User: The target is a Bacteroidota protein containing the N-terminal domain of the co-chaperone DjlA.

Target sequence: MNTSNQTPYHLFCFVYLGFAQLSNKDFIEKEIDEIQKKIAVWMNLNPSNILEFNKIMDETINWYQSIKENERLESVLEIARSMNAIDSFTLENKKTFLSDIRDIAVADGRFNSDEKHLHDRIAKELGINMMTIDKNTRKKLGY

Starting minibinder, 72 residues: DEEKARLNRYYILFVARQALPALESEPRRVAAQPETARRIREVAEAILRERDNERIVRLGEELVRLLEEWLA

Backbone model:
Amino acid sequence: MNTSNQTPYHLFCFVYLGFAQLSNKDFIEKEIDEIQKKIAVWMNLNPSNILEFNKIMDETINWYQSIKENERLESVLEIARSMNAIDSFTLENKKTFLSDIRDIAVADGRFNSDEKHLHDRIAKELGINMMTIDKNTRKKLGY
Amino acid sequence: DEEKARLNRYYILFVARQALPALESEPRRVAAQPETARRIREVAEAILRERDNERIVRLGEELVRLLEEWLA
């Protein structure tokens, strides 16, 4: 994967894909549908950027699949940590990102303990302590 | 592989679903290139009806080429 052309959306999509695949050891249709919706929202998808959306999805899927299965967890956590370097990725954006991951997790109606653990690990990489975040956000993330 | 083809299918379906309202929102662009717009509609609708992953991928490649032409 060529990192010189990466966007924040590639990083978001990578972490979303990794969360979905690592939590279930497979990709579930309802979770993939939710990932696409979340990326479309981040990008403010419209006719002028539909080709960019297609490119980001294709490139990120190729990128994720190029990583050996036993390296994917560390890669997901490392990419999540690297998102802290994005100046425009504010605390409010981090909360939204973590809420997106919860929406992906519950897309098939389940948010099990393994998913909660991985979600918490991703939050820690973003510098978010789930026990000290505000009450409404904590409820929304299933804590 | 099969996992990649299945993942490609999902975002290609999503792009096809977005292309149809894009045509409705761009009437001047449609009027400027009516044959390309007609082909986009036909291909997007074919994608949404198709069940075979390999055919969806091939139709998706054509849809991208048509969108590149239309949005150029």
């Amino acid at each position: 994967m060529n990192t010189s052309n990466q966007t924040p959306y590639h990083l978001f999509c990578f972490v979303y894909l990794g969360f979905a695949q690592l939590s279930n050891k497979d990709f579930i249709e309802k979770e993939i549908d939710e990932i696409q919706k979340k990326i479309a929202v981040w990008m403010n998808l419209n006719p002028s950027n539909i080709l960019e959306f297609n490119k980001i999805m294709d490139e990120t899927i190729n990128w994720y699949q190029s990583i050996k299965e036993n390296e994917r967890l560390e890669s997901v956590l490392e990419i999540a940590r690297s998102m802290n370097a994005i100046d425009s990725f504010t605390l409010e954006n981090k909360k939204t990102f973590l809420s997106d991951i919860r929406d992906i997790a519950v897309a098939d109606g389940r948010f099990n303990s393994d998913e909660k653990h991985l979600h918490d690990r991703i939050a820690k990489e973003l510098g978010i302590n789930m026990m000290t975040i505000d009450k409404n956000t904590r409820k929304k993330l299933g804590y | 592989d099969e996992e990649k083809a299945r993942l490609n299918r999902y975002y290609i379906l999503f792009v096809a679903r977005q292309a149809l309202p894009a045509l409705e929102s761009e009437p001047r662009r449609v009027a400027a290139q009516p044959e390309t717009a007609r082909r986009i509609r036909e291909v997007a609708e074919a994608i949404l009806r198709e069940r075979d992953n390999e055919r969806i991928v091939r139709l998706g490649e054509e849809l991208v080429r048509l969108l590149e032409e239309w949005l150029a």

Where is the site?

Advisor: It is a mostly helical surface where hydrophobic target residues, including Phe27, Leu51, Phe53 and Ile61, lie among polar ones such as Gln36 and Asp58. The binder meets it with helices 1 and 4. All structures and binding outcomes here are computed, not measured.

User: In binder helix 1, Phe14 rests against the target's Gln36, Ala40, Leu45 and Phe53. Is Phe14 to Trp predicted to be a gain-of-affinity swap?

Advisor: No, predicted affinity falls sharply. No reliable bound arrangement emerges, probably because the larger ring does not fit among those residues.

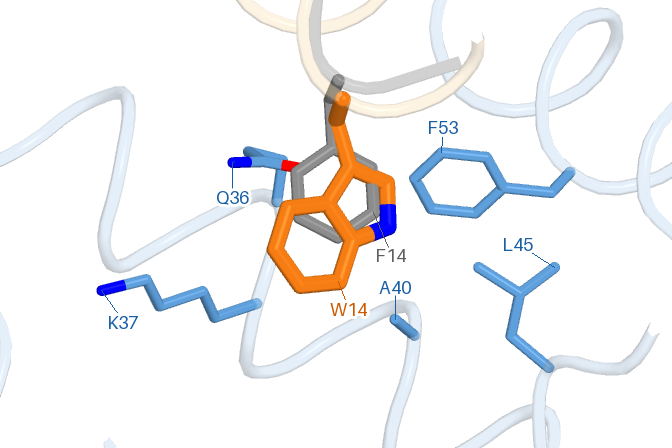
Phe14 to Trp near target Gln36, Ala40, Leu45 and Phe53, with the old side chain gray, the new one orange and target residues blue. Here and below, any dashes link polar atoms that lie close in one sampled model; the text goes by what most predictions agree on, which may be fewer bonds.

User: Binder Asn8, in helix 1, only grazes target Asp58 and Ile61. Does Asn8 to Phe hurt modelled binding?

Advisor: Yes, it hurts predicted binding. The ring lies against target Ile61 and Asn62, but its bulk may cost more than that contact repays.

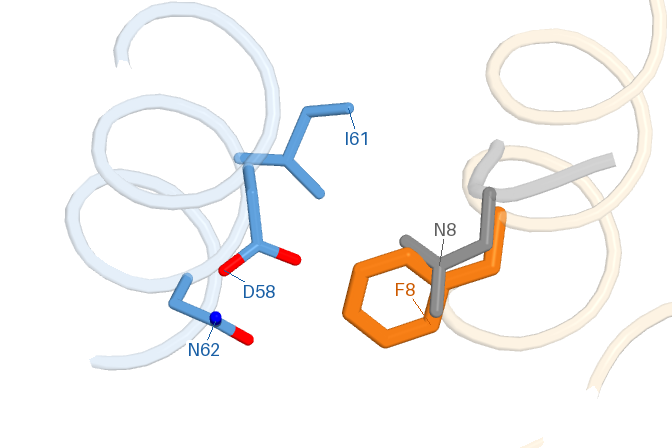
Asn8 to Phe near target Asp58, Ile61 and Asn62.

User: In binder helix 4, Leu67 touches target Leu51. Is Leu67 to Lys expected to make the binder less effective?

Advisor: Yes, far less effective in the prediction, which finds no convincing complex. A charged side chain likely spoils the hydrophobic pairing of the leucines.

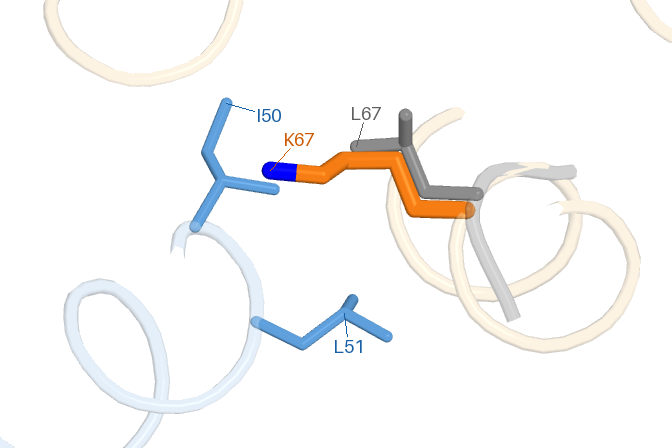
Leu67 to Lys, overlaid on the earlier design's pose, near target Ile50 and Leu51.

User: Binder Glu3, in helix 1, leans on target Phe27. True or false: the Glu3 to Asn variant is predicted to bind less tightly than the incumbent, the best design so far.

Advisor: False; predicted binding is roughly equal. Asn3 just brushes target Asp26 and Gln65, while binder Glu26 gains contact with target Pro47. Glu3 seems dispensable, but the incumbent stays.

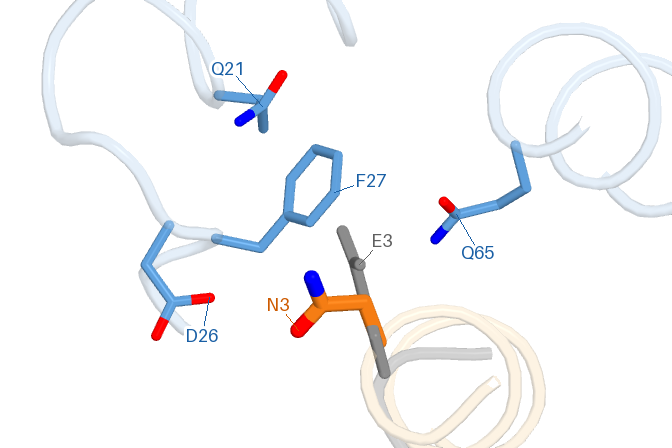
Glu3 to Asn near target Asp26, Phe27 and Gln65.

User: Binder Arg17, in helix 1, has no steady target contact. Would the Arg17 to Ile variant be expected to bind less well than the incumbent?

Advisor: Yes, binding is predicted to be much weaker, with no dependable docking. The starting contacts do not explain this, though attraction to nearby target Asp33 may matter.

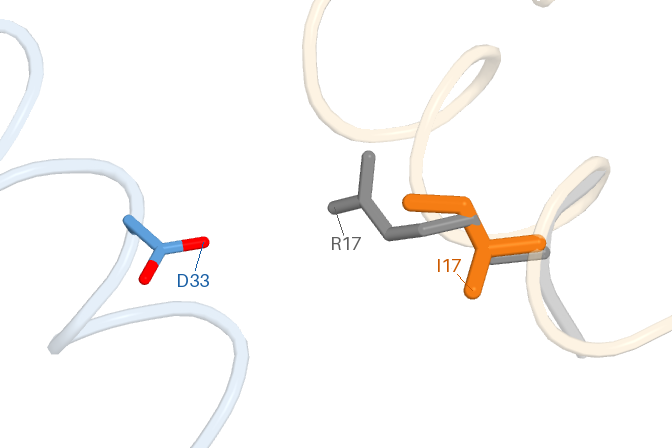
Arg17 to Ile, overlaid on the earlier design's pose, near target Asp33.

User: Back at the contact with target Leu51, is Leu67 to Arg predicted to make this a weaker binder?

Advisor: Yes, it is predicted to be far weaker. As with lysine, the binder cannot be placed reliably, suggesting that this spot needs a nonpolar side chain.

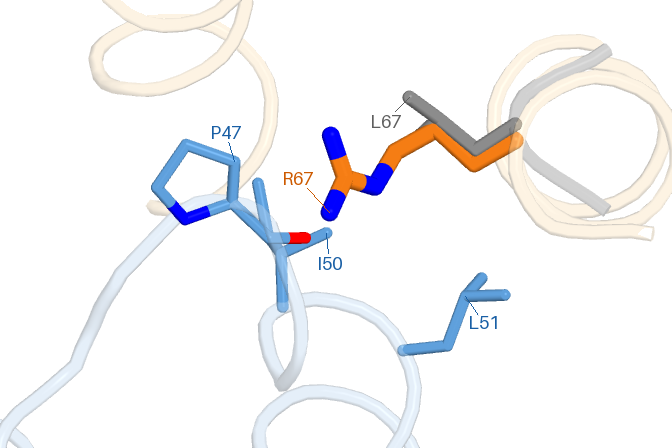
Leu67 to Arg, overlaid on the earlier design's pose, near target Pro47, Ile50 and Leu51.

User: Binder Glu68, in helix 4, also touches target Leu51. Does Glu68 to Phe bring a gain in predicted affinity?

Advisor: No, it reduces computed affinity. The ring still meets Leu51 and finds no new partner, so it may leave hydrophobic surface exposed to water.

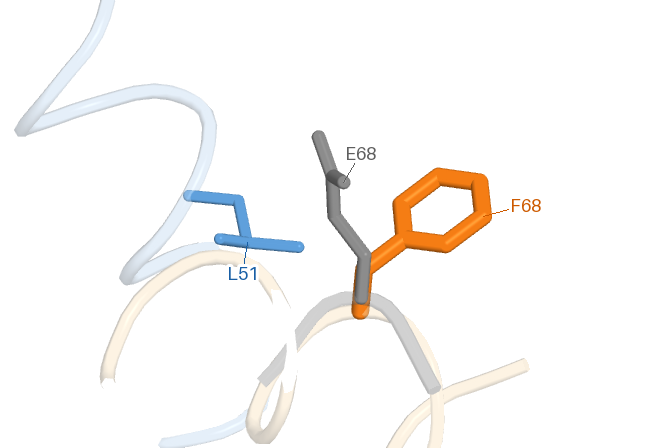
Glu68 to Phe beside target Leu51.

User: Binder Val64, in helix 4, makes only glancing contact with target Leu51 and Asn54. Does Val64 to Gln hurt predicted binding?

Advisor: Yes, modelled binding suffers badly, and no trustworthy complex forms. A longer, polar side chain may disturb packing beside Leu51 or within the binder.

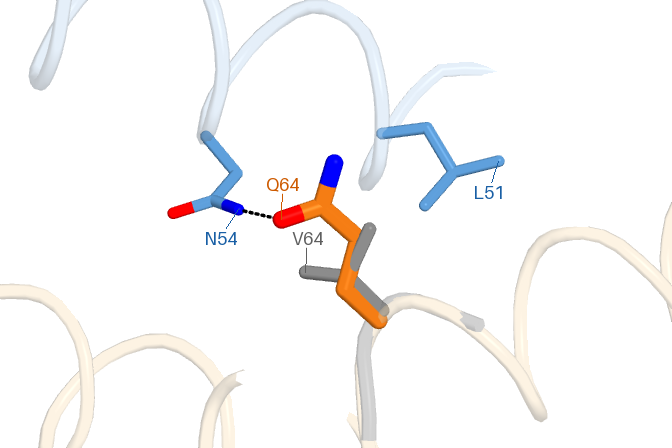
Val64 to Gln near target Leu51 and Asn54.

User: Binder Lys4, in helix 1, hydrogen-bonds to target Asn62 and lies against Gln65. Does Lys4 to His render the binder less effective as modelled?

Advisor: No; it is predicted to be about equally effective. Histidine merely skims both residues, so the hydrogen bond appears to contribute little. The starting design remains the incumbent.

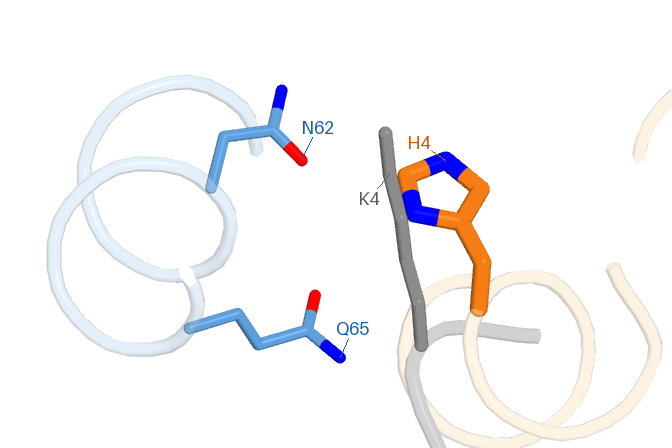
Lys4 to His near target Asn62 and Gln65.

User: Take that same lysine, bonded to target Asn62. True or false: the Lys4 to Leu variant is expected to bind less tightly than the incumbent.

Advisor: False; it is predicted to bind much more tightly and becomes the incumbent. Leucine rests against Asn62 without a hydrogen bond. Being both nonpolar and helix-friendly, it may steady this end of the helix, though the contacts alone do not explain so large a gain.

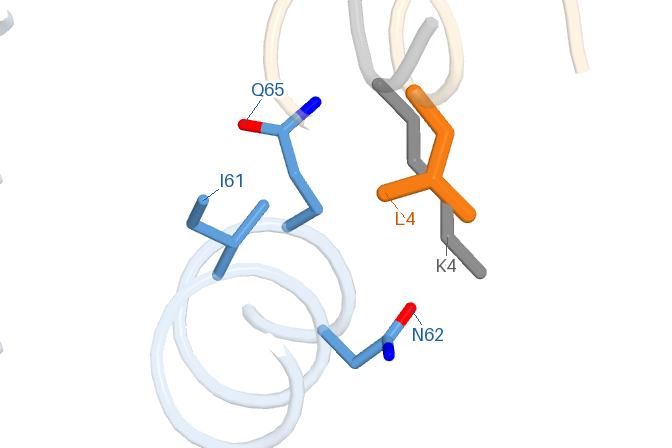
Lys4 to Leu near target Ile61, Asn62 and Gln65.

User: With Leu4 carried forward, is Val64 to Thr, at the fringe of target Leu51 and Asn54, expected to make a weaker binder?

Advisor: Yes, a far weaker one by prediction, with no settled placement. Threonine is about valine's size, which points to polarity as the problem.

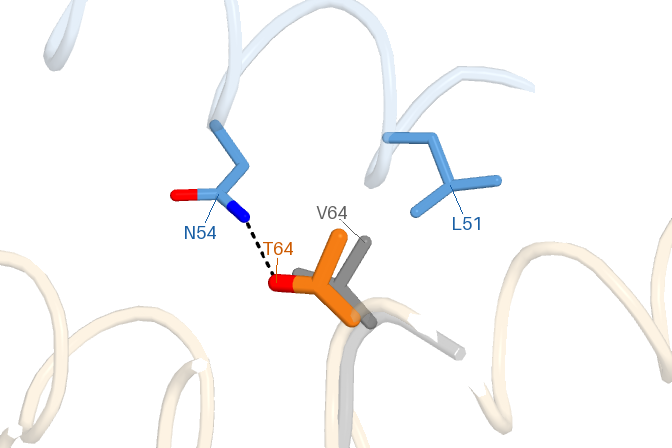
Val64 to Thr near target Leu51 and Asn54.

User: Binder Tyr11, in helix 1, contacts target Asn54, Met57, Asp58 and Ile61, with a hydrogen bond to Asp58 and a backbone one to Gln36. Is Tyr11 to Phe a predicted gain-of-affinity swap?

Advisor: No, computed affinity drops steeply. The ring touches target Ile32, Gln36, Met57 and Ile61, but both hydrogen bonds vanish. Binder Glu3 gains contacts while Leu4, Leu7 and Val15 lose some. A polar partner for Asp58 seems important.

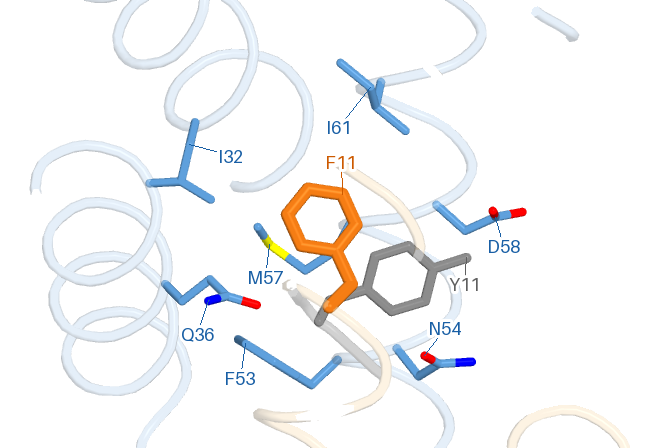
Tyr11 to Phe near target Ile32, Gln36, Met57, Asp58 and Ile61.

User: Binder Glu61, in helix 4, makes no lasting contact with the target. Does Glu61 to Arg raise computed affinity?

Advisor: Yes, predicted affinity improves, and Arg61 joins Leu4 in the incumbent. It has no steady target partner either, and Leu4 loses its contact with target Asn62, so contacts do not explain the gain. The charge reversal might suit the site's acidic residues at a distance.

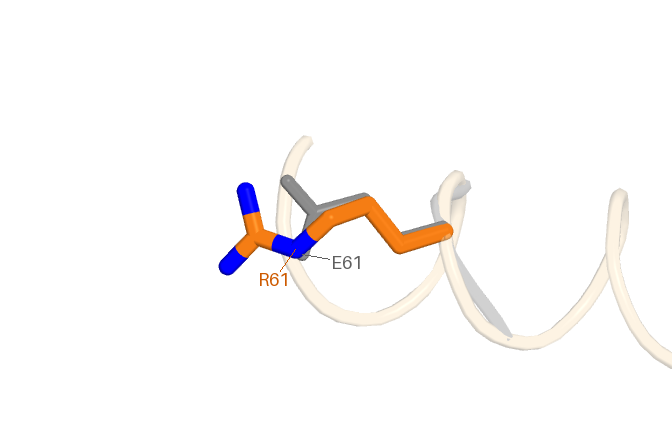
Glu61 to Arg, with no target residue close enough to draw.

User: Binder Ala22, in helix 1, sits against target Pro47. Does Ala22 to Trp hurt modelled binding?

Advisor: Yes, it severely hurts predicted binding. Tryptophan still touches Pro47, but binder Val15 loses target Asn54, suggesting that the bulk nudges the helix out of place.

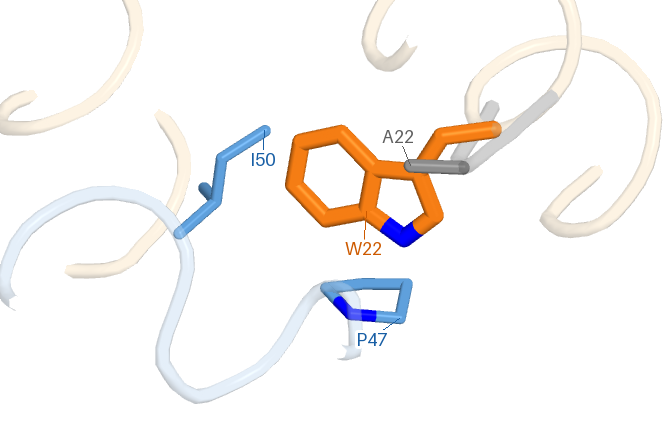
Ala22 to Trp near target Pro47 and Ile50.

User: Binder Asn8 lightly touches target Asp58 and Ile61. Is Asn8 to Gln predicted to leave the binder less effective?

Advisor: Yes, less effective as modelled. Gln8 grazes target Asp58 and Asn62, and binder Glu3 gains a hydrogen bond to target Gln65. Together with the phenylalanine trial, this suggests that larger side chains fit poorly here.

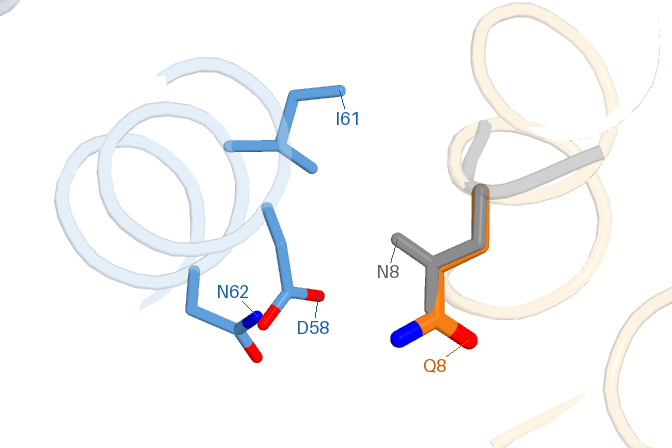
Asn8 to Gln near target Asp58, Ile61 and Asn62.

User: Binder Val64 skirts target Leu51 and Asn54. True or false: the Val64 to Arg variant is predicted to bind less tightly than the incumbent.

Advisor: True, it is expected to bind far less tightly, despite a new salt bridge to target Asp58. Glutamine, threonine and arginine all add polarity where the design apparently needs hydrophobic packing.

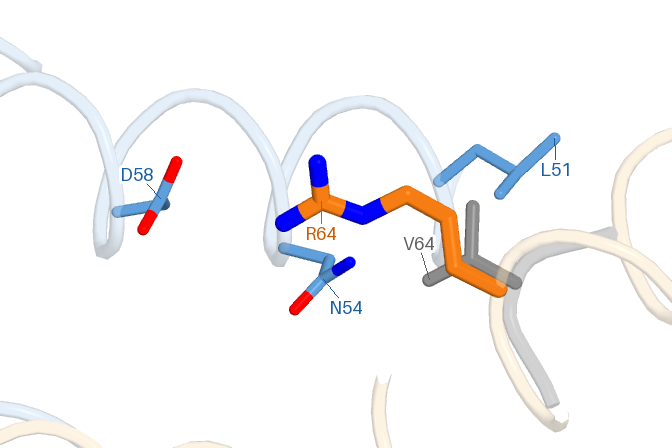
Val64 to Arg near target Leu51, Asn54 and Asp58.

User: Binder Tyr11 hydrogen-bonds to target Asp58 amid Asn54, Met57 and Ile61. Would the Tyr11 to Arg variant be expected to bind less well than the incumbent?

Advisor: No; better binding is predicted, making this the incumbent. Arginine keeps contact with Met57 and Ile61, hydrogen-bonds to Asn54 and forms a salt bridge with Asp58. Binder Glu3 also picks up target Phe27 and Gln65. Arginine's long stem probably replaces the ring's packing, while its charged tip supplies the polar partner that phenylalanine lacks.

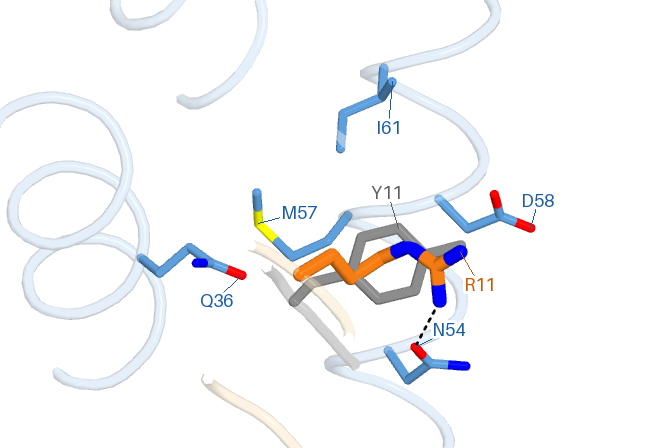
Tyr11 to Arg near target Asn54, Met57, Asp58 and Ile61.

User: Which design is best overall?

Advisor: The one combining Lys4 to Leu, Glu61 to Arg and Tyr11 to Arg. It is predicted to bind far better than the start, with a confidently modelled interface.

Final sequence: DEELARLNRYRILFVARQALPALESEPRRVAAQPETARRIREVAEAILRERDNERIVRLGRELVRLLEEWLA

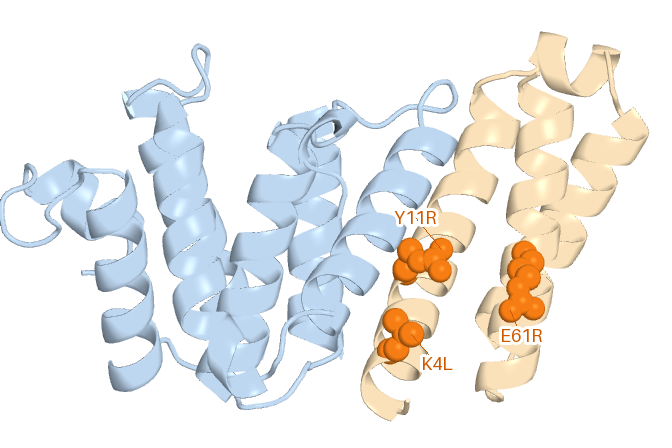
The final complex, with the target pale blue, the binder pale orange and side chains that differ from the start as orange spheres.

User: What does this target want from a binder?

Advisor: The predictions favor an interface carried by binder helix 1. Its Leu7, Tyr10, Phe14 and Val15 cover a strip that includes target Phe27, Ile32, Phe53 and Ile61. In the final model, binder Arg6, Arg11 and Arg17 pair with target Asp26, Asp58 and Asp33, respectively. From helix 4, Leu67, Glu68 and Leu71 gather around target Leu51.

On the binder, the predictions prefer leucine at 4, a side chain at 11 that both packs and bonds to Asp58, nonpolar residues at 64 and 67, and arginine over glutamate at 61. They disfavor extra bulk at 8, 14 and 22, isoleucine in place of Arg17, phenylalanine at 11 or 68, and polarity at 64 or 67, even when it brings a new salt bridge.